# Nanobody mutants against AcrIIC3

The target is the protein AcrIIC3, of which the sequence here may be a single domain.

Target sequence: MSMKEHTKISPDTRRKVRKRDKDCCILCGRPWYLECAHYISRAQGGMGIPENLVMLCRDCHFKYDNGGYREEFKKYIRDYLNSTYKNWDEKKLVYDKYSWVGGSDED

The site combines a loop (K22 and C24 to G29) with helical residues including R20, Y69, E72, F73, K75, Y76, D79, Y80, S83 and T84. It offers aromatic rings, charged side chains and exposed backbone.

Starting nanobody: EVQLVESGGGLVQPGGSLRLSCVGSGRTYEPIEMGWYRQAPGQEPEFLARITKNGVALYADSVKGRFTISRDLAKSTVYLQMDYLKPEDTAVYYCNARTPDETGPAWGQGTQVTVSS

Predicted complex (target, then binder):
């Protein structure tokens, strides 16, 4: 399967993450304009699984992706996910592009 | 079933300090994270700080460098050390906690902080 498919967020996964995060941004607590955000980005091969996803409001999501807040927010999100899941391992969140030969429709 | 109780508020002069405490109780109280907010009359609640159970903290820009969040897991307590207080910090201060269960965040009833000359 392609990297695009492994990094995509299914509707079921989105519902699980929203429920886990109590319909609130995990960074600022606001309940509005929520987006399901990759901890490790799709561009970096971050999978669309709950262990790599958090609910962020639009403002915090933008700051995480594009601002000088990225390292601070990343540290918090990492620990939030690590606190939520037993045996959470950041190295297991990335789609292994070498696990199939010739495989990505984006390549 | 989770209850949170804030304490440590009061009247303080500008430039002074206060330390707020938030004690959590409940037989299954194991928060993933805890946070502090404040609300002045007629305003929306303002996020101030939050901390995970492992001690990783995040601060709003308005309080960075002046406020410090910390926690004592053995006492089920989160603290907010507030330094260099300004009249603009006058508000009711609330703590909350997120637990792994499916209920929404638990909130305390708040503690008043008043900064005036």
């Amino acid at each position: 399967m392609s990297m695009k498919e492994h990094t995509k967020i299914s509707p079921d996964t989105r519902r699980k993450v929203r429920k886990r995060d109590k319909d609130c941004c995990i960074l600022c607590g606001r309940p509005w304009y929520l987006e399901c955000a990759h901890y490790i980005s799709r561009a970096q091969g971050g999978m669309g699984i709950p262990e790599n996803l958090v609910m962020l409001c639009r403002d915090c999501h933008f700051k995480y992706d594009n601002g000088g807040y990225r390292e601070e927010f990343k540290k918090y999100i990492r620990d939030y996910l690590n606190s939520t899941y037993k045996n959470w391992d950041e190295k297991k969140l990335v789609y292994d592009k070498y696990s199939w030969v010739g495989g990505s429709d984006e390549d | 079933e989770v209850q949170l109780v804030e304490s440590g508020g009061g009247l303080v002069q500008p430039g002074g300090s206060l330390r707020l405490s938030c004690v959590g109780s409940g037989r299954t109280y194991e928060p993933i994270e805890m946070g502090w907010y404040r609300q002045a009359p007629g305003q929306e609640p303002e996020f101030l700080a939050r901390i995970t159970k492992n001690g990783v903290a995040l601060y709003a820009d308005s309080v960075k460098g002046r406020f410090t969040i910390s926690r004592d897991l053995a006492k089920s307590t989160v603290y907010l050390q507030m330094d260099y207080l300004k009249p603009e910090d006058t508000a009711v201060y609330y703590c909350n906690a997120r637990t792994p269960d499916e209920t929404g965040p638990a909130w305390g009833q708040g503690t008043q902080v008043t900064v005036s000359s």

Residues are numbered sequentially along each chain, without an antibody numbering scheme. All structures and outcomes come from a prediction model, and real binding may differ. Mutations are always in the nanobody, and each mutant is compared with its parent, the best design up to that point.

## N54G

N54 in CDR2 lies against the target's D79 and hydrogen bonds to it and to S83. With glycine here, predicted binding is about the same, and the starting design remains the parent.

G54 reaches D79 through a backbone hydrogen bond, while P105 in CDR3 gains contact with the target's K22. The asparagine side chain appears dispensable.

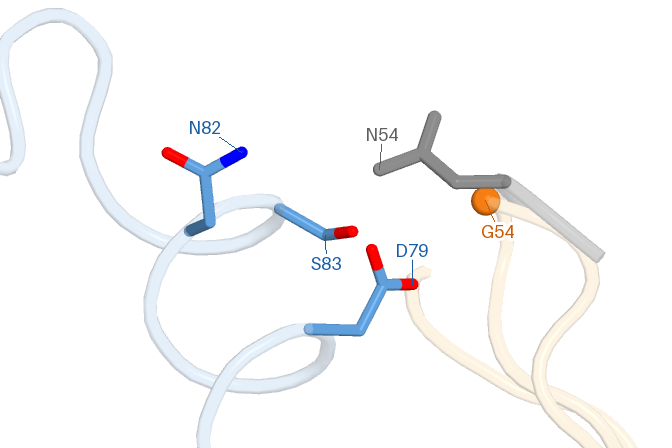
N54G near the target's D79, N82 and S83, with the old side chain in gray, the new residue in orange and target residues in blue. The close-ups each come from a single predicted structure, whose polar contacts are dashed; the discussion ignores those that don't recur across predictions.

## N54G/V56T/R98Q

N54G is now combined with mutations at V56 in CDR2, which rests against the target's K75, Y76 and D79, and R98 in CDR3, which hydrogen bonds to the target's C25 backbone. The mutant is predicted to bind better and becomes the parent.

T56 keeps valine's contacts and adds side-chain and backbone hydrogen bonds to D79. The G54 backbone bonds to S83, and Q98 lies against K22. Threonine plausibly helps by offering a hydroxyl in a valine-like shape, and glutamine removes a positive charge near a lysine, but neither is tested alone.

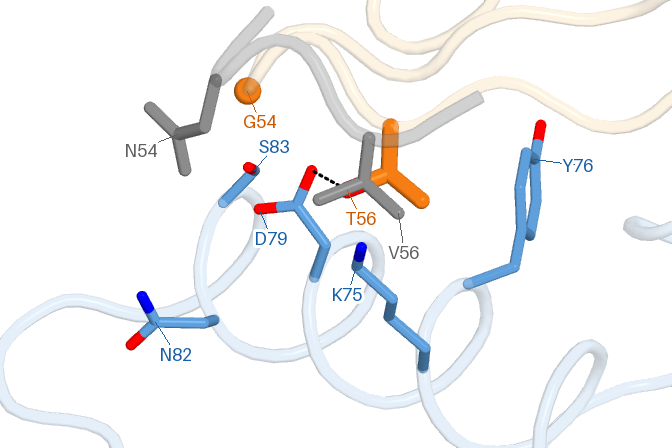
V56T and N54G beside the target's K75, Y76, D79, N82 and S83.

## E33F/I51V/T52D/G55K

E33 in CDR1 touches the target's I26, Y76 and Y80 and hydrogen bonds to Y76. In CDR2, T52 sits against Y76 and Y80 and bonds to D79, while I51 and G55 only graze Y76 and D79, respectively. Predicted binding is far worse, so the parent stays.

The model finds no reliable placement for this mutant. Phenylalanine cannot supply the hydrogen bond to Y76, and aspartate at 52 would put a negative charge beside D79. Either could contribute.

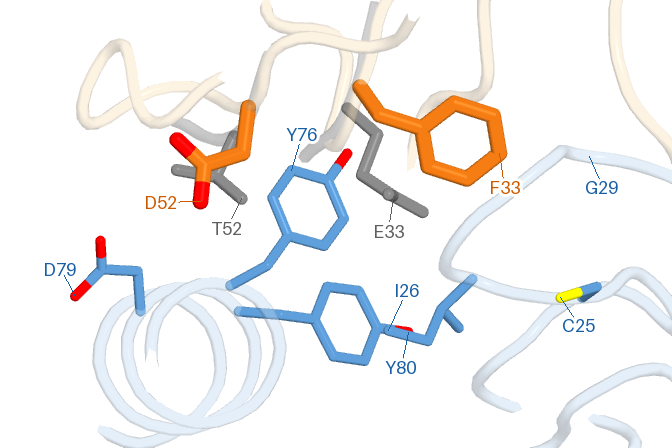
E33F and T52D with the target's C25, I26, G29, Y76, D79 and Y80.

## G54D/L58I/T103S

The backbone of G54 bonds to the target's S83, L58 in CDR2 nestles among L27, E72, F73 and Y76, and T103 in CDR3 brushes K22. This combination is predicted to bind far worse and is dropped.

Its binding pose is too uncertain to read contacts from. D54 might be repelled by D79, and isoleucine, which branches closer to the backbone, might fit poorly where leucine sat.

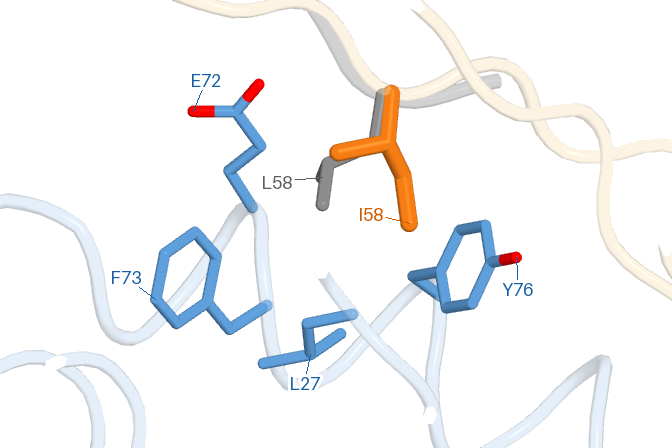
L58I, laid onto the parent's pose, among the target's L27, E72, F73 and Y76.

## I32V

I32 in CDR1 leans on the target's Y80. Shortening it to valine leaves predicted binding essentially unchanged, and the parent is kept.

V32 makes only glancing contact with Y80, while framework residue Y37 gains contact with the target's C28. Close packing at position 32 seems to matter little.

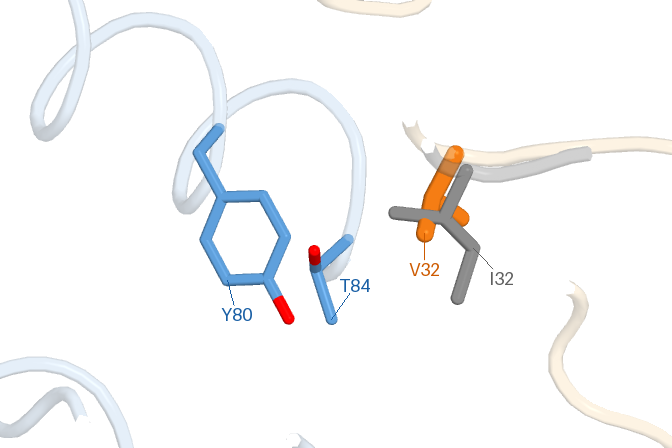
I32V next to the target's Y80 and T84.

## R50F/P100G/G104R

R50 in CDR2 hydrogen bonds to the target's I26 backbone and lies along L27, C28 and Y76. In CDR3, the P100 backbone bonds to the target's K22, which G104 just reaches. The mutant is expected to bind far worse and is not kept.

No dependable pose emerges. Phenylalanine lacks arginine's ability to donate hydrogen bonds to the target loop, a likely cost. G100 could also loosen CDR3, and R104 could repel K22.

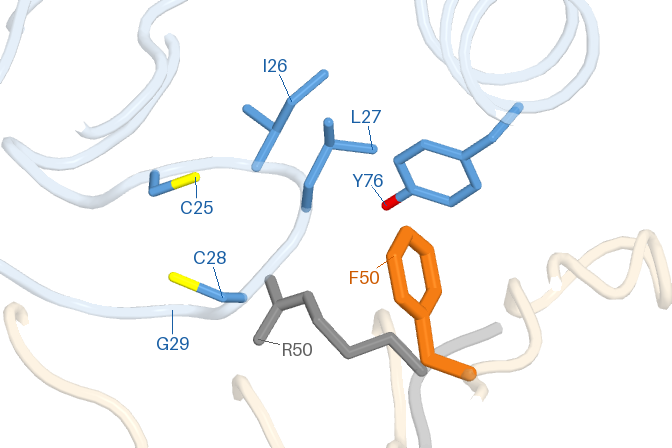
R50F with the target's C25 to G29 and Y76.

## R50G/G54R/G55N/A57S

All of these are in CDR2. R50 bridges the target's loop and Y76, G54 bonds through its backbone to S83, and G55 and A57 lightly touch D79 and Y76, respectively. The prediction is for far worse binding, and the parent stands.

The model cannot place this mutant with confidence. Glycine at 50 removes a long side chain from the middle of the interface, which may be enough to explain the loss, although replacing the glycines at 54 and 55 could also distort CDR2.

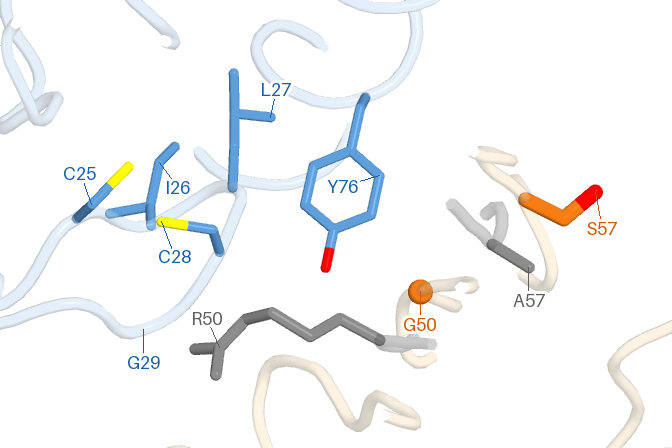
R50G and A57S with the target's C25 to G29 and Y76.

## L58Q

L58 occupies the largely hydrophobic patch formed by the target's L27, E72, F73 and Y76. With glutamine as the only change, the nanobody is predicted to bind far worse, so leucine stays.

Q58 still touches F73 and Y76 and forms a hydrogen bond to the L27 backbone, but loses the packing against L27 and E72. The new bond probably cannot repay the cost of burying a polar amide where leucine fitted.

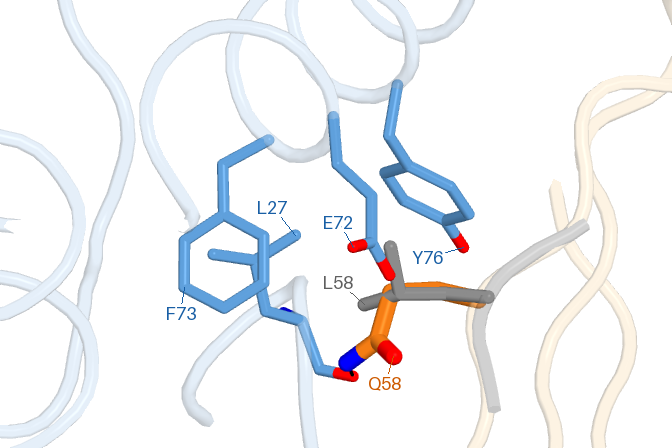
L58Q among the target's L27, E72, F73 and Y76.

## P105Y

P105 in CDR3 rests against the target's C24. The tyrosine mutant is predicted to bind better and takes over as parent.

Y105 covers K22 as well as C24, and the nanobody's Q98 gains a hydrogen bond to Y80, though E33 and R50 lose some packing. An aromatic ring suits the aliphatic stem of a lysine, which may account for the gain, as may a shift in CDR3.

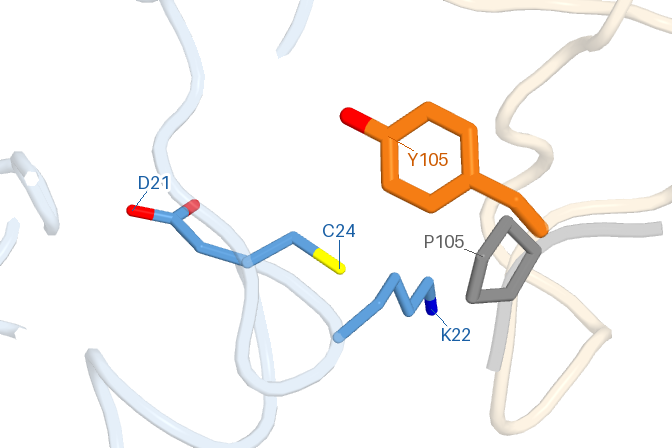
P105Y near the target's D21, K22 and C24.

## E33Q/M34T/K53R/T103P

E33 hydrogen bonds to the target's Y76 and lies against Y80. Its CDR1 neighbor M34 has no persistent target contact, while K53 in CDR2 and T103 in CDR3 skim S83 and K22, respectively. Predicted binding is better, and all four mutations are carried forward.

Q33 keeps glutamate's contacts and adds a hydrogen bond to the I26 backbone, which makes chemical sense because an amide can donate to a carbonyl and a carboxylate cannot. Q98 also gains a bond to the target's R20 backbone. T34, R53 and P103 make no new contacts but could shape the loops, so Q33 is only a likely contributor.

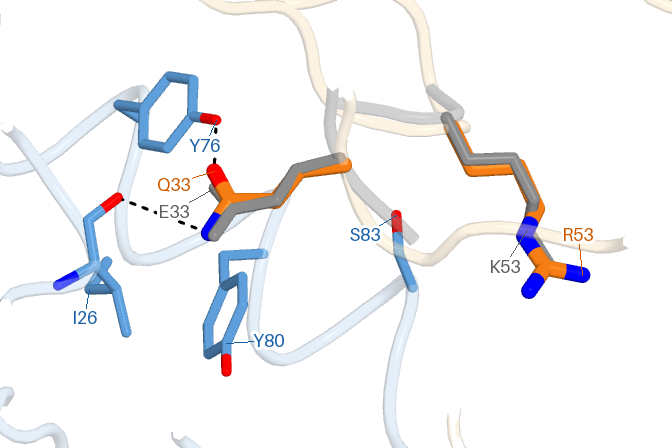
E33Q and K53R with the target's I26, Y76, Y80 and S83.

## T52E/G54L/T99I/Y105F

T52 touches the target's Y76, D79 and Y80 and hydrogen bonds to D79, and the G54 backbone bonds to S83. In CDR3, the T99 backbone bonds to K22, and Y105 covers K22 and C24. This mutant is predicted to bind far worse and is set aside.

E52 puts its negative charge close to D79, and both its own bond and the T56 backbone bond to that residue disappear. L54 touches D79, N82 and S83 but loses the bond to S83. I99 only grazes K22, and F105 keeps tyrosine's contacts. Disruption around D79 is the most plausible cause.

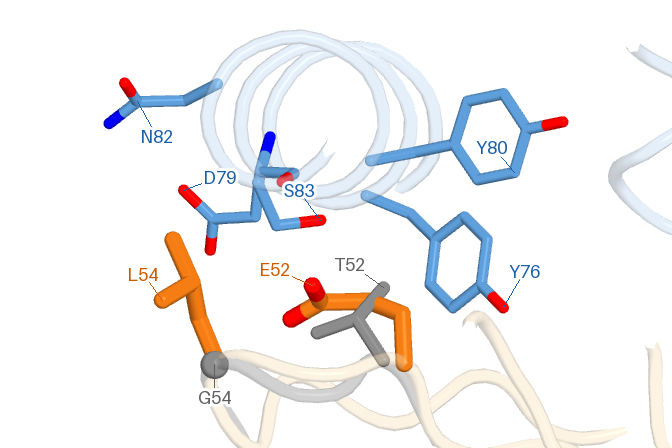
T52E and G54L with the target's Y76, D79, Y80, N82 and S83.

## Y29S/I32V/Y105P

Y29 in CDR1 has no lasting target contact, I32 touches the target's Y80, and Y105 lies over K22 and C24. The mutant is predicted to bind about as well as the parent, which is retained.

S29 stays off the target, V32 still meets Y80, and P105 keeps K22 but loses C24. The nanobody's P100 gains a backbone bond to K22. The contacts do not explain why giving up tyrosine costs nothing here, and its earlier benefit may depend on the surrounding sequence.

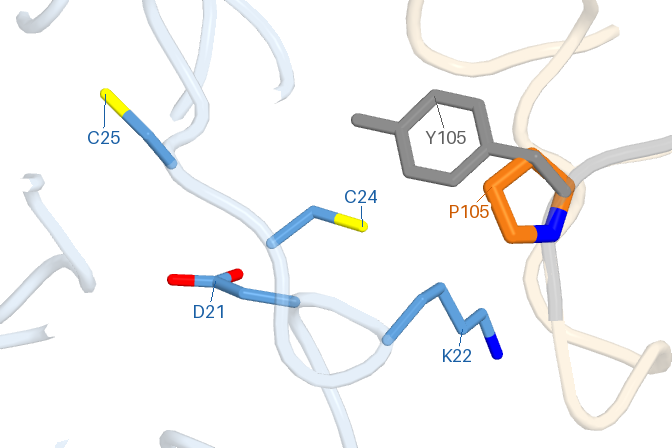
Y105P near the target's D21, K22, C24 and C25.

## T99I

T99 hydrogen bonds to the target's K22 through its backbone. Isoleucine alone makes no appreciable difference to predicted binding and is not adopted.

The bond survives, as it needs no particular side chain. This suggests that T99I was not the main problem in T52E/G54L/T99I/Y105F.

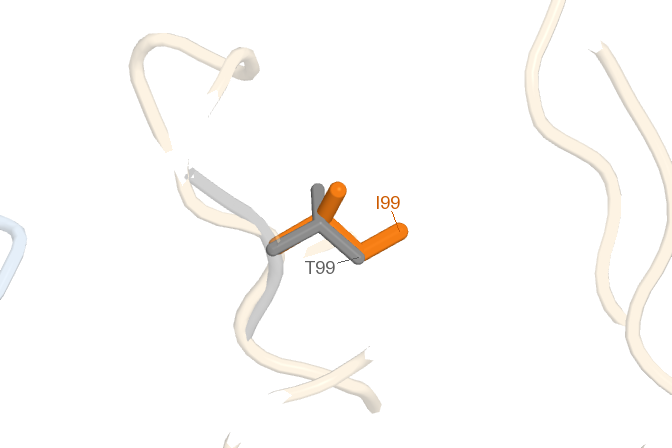
T99I, with no target residue close enough to be drawn.

## E102D

E102 in CDR3 also uses its backbone to bond to the target's K22. Predicted binding holds level with aspartate, and the parent is unchanged.

D102 keeps both the bond and the negative charge, so side-chain length seems unimportant here.

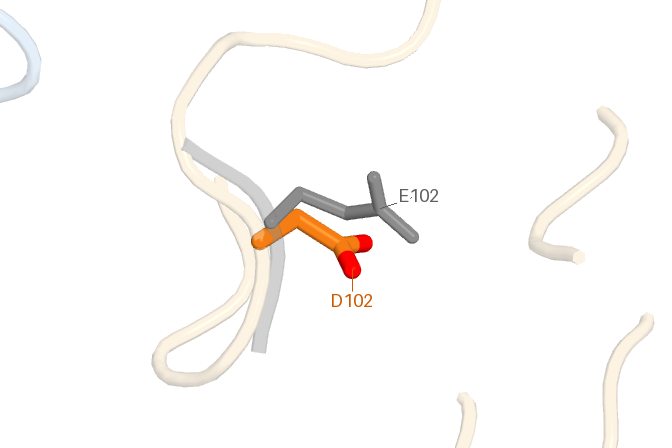
E102D, with no target residue near enough to show.

## R53K/Q98L/T99A

R53 brushes the target's S83. Q98 touches K22 and Y80 and hydrogen bonds to Y80 and the R20 backbone, while the T99 backbone bonds to K22. The mutant is expected to bind much like the parent and does not replace it.

K53 settles against S83, L98 retains only the K22 contact, and A99 scarcely reaches K22. The nanobody's R50 shifts its backbone partner from I26 to L27. The lost CDR3 hydrogen bonds apparently contribute little, or are offset elsewhere.

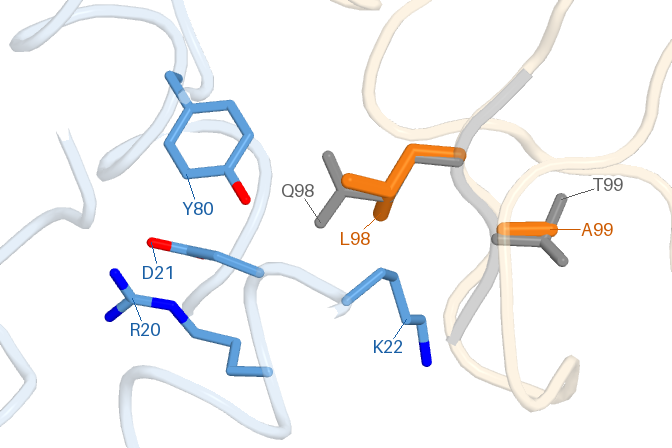
Q98L and T99A with the target's R20, D21, K22 and Y80.

## Q33E/G54E/E102Y/G104D

Q33 bonds to the target's Y76 and I26 backbone and touches Y80, and the G54 backbone bonds to S83. The E102 backbone bonds to K22, which G104 touches lightly. Far worse binding is predicted, and the mutant is discarded.

E33 loses the bond to I26. E54 lies against D79 and no longer bonds to S83, while T52 and the T56 backbone lose their bonds to D79. Y102 and D104 keep the earlier contacts. Since earlier parents tolerated E33, repulsion between E54 and D79 is the stronger suspect.

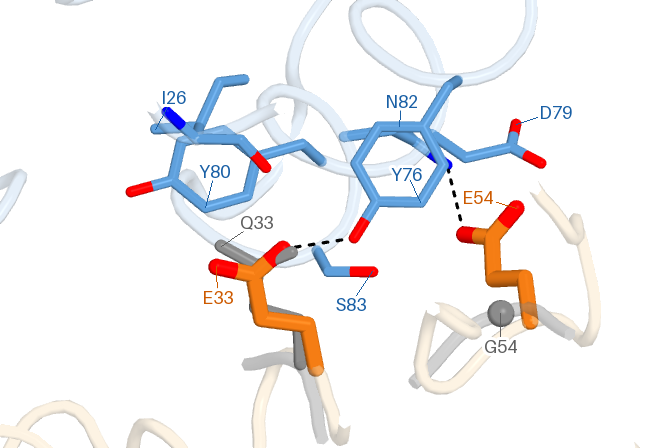
Q33E and G54E with the target's I26, Y76, D79, Y80, N82 and S83.

## The final design

The best design carries E33Q/M34T/K53R/N54G/V56T/R98Q/T103P/P105Y. It is predicted to bind far better than the starting nanobody, with a confidently modelled interface.

Final sequence: EVQLVESGGGLVQPGGSLRLSCVGSGRTYEPIQTGWYRQAPGQEPEFLARITRGGTALYADSVKGRFTISRDLAKSTVYLQMDYLKPEDTAVYYCNAQTPDEPGYAWGQGTQVTVSS

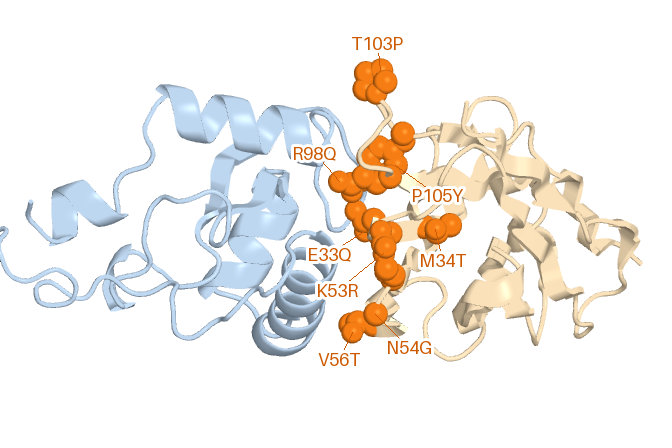
The final complex, with the target in pale blue, the nanobody in pale orange and side chains that differ from the start as orange spheres.

## What the target wants from a binder

The predictions favor an interface centered on CDR2. Nanobody position 58 wants leucine against the target's L27, F73 and Y76, and polar glutamine is costly there. Arginine at 50 and glutamine at 33 link the target's loop backbone to Y76. Both mutants lacking R50 fare far worse, although each has other mutations too.

Around the target's D79, the model favors small, neutral hydrogen bond donors, namely threonine at 52 and 56, with glycine or asparagine at 54. Acidic residues at 52 or 54 are best avoided, as every mutant carrying one is predicted to bind far worse. Leucine and arginine at 54 also appear only in poor combinations.

The nanobody's framework contributes Y37 and F47 against the target's C28, D61 against Y69, and a salt bridge from K64 to E72, none of them tested by mutation. CDR3 meets K22 largely through its backbone and looks more tolerant, with tyrosine at 105 helpful in at least one background. Nanobody positions 32, 99 and 102 accept the single substitutions tried with little predicted effect.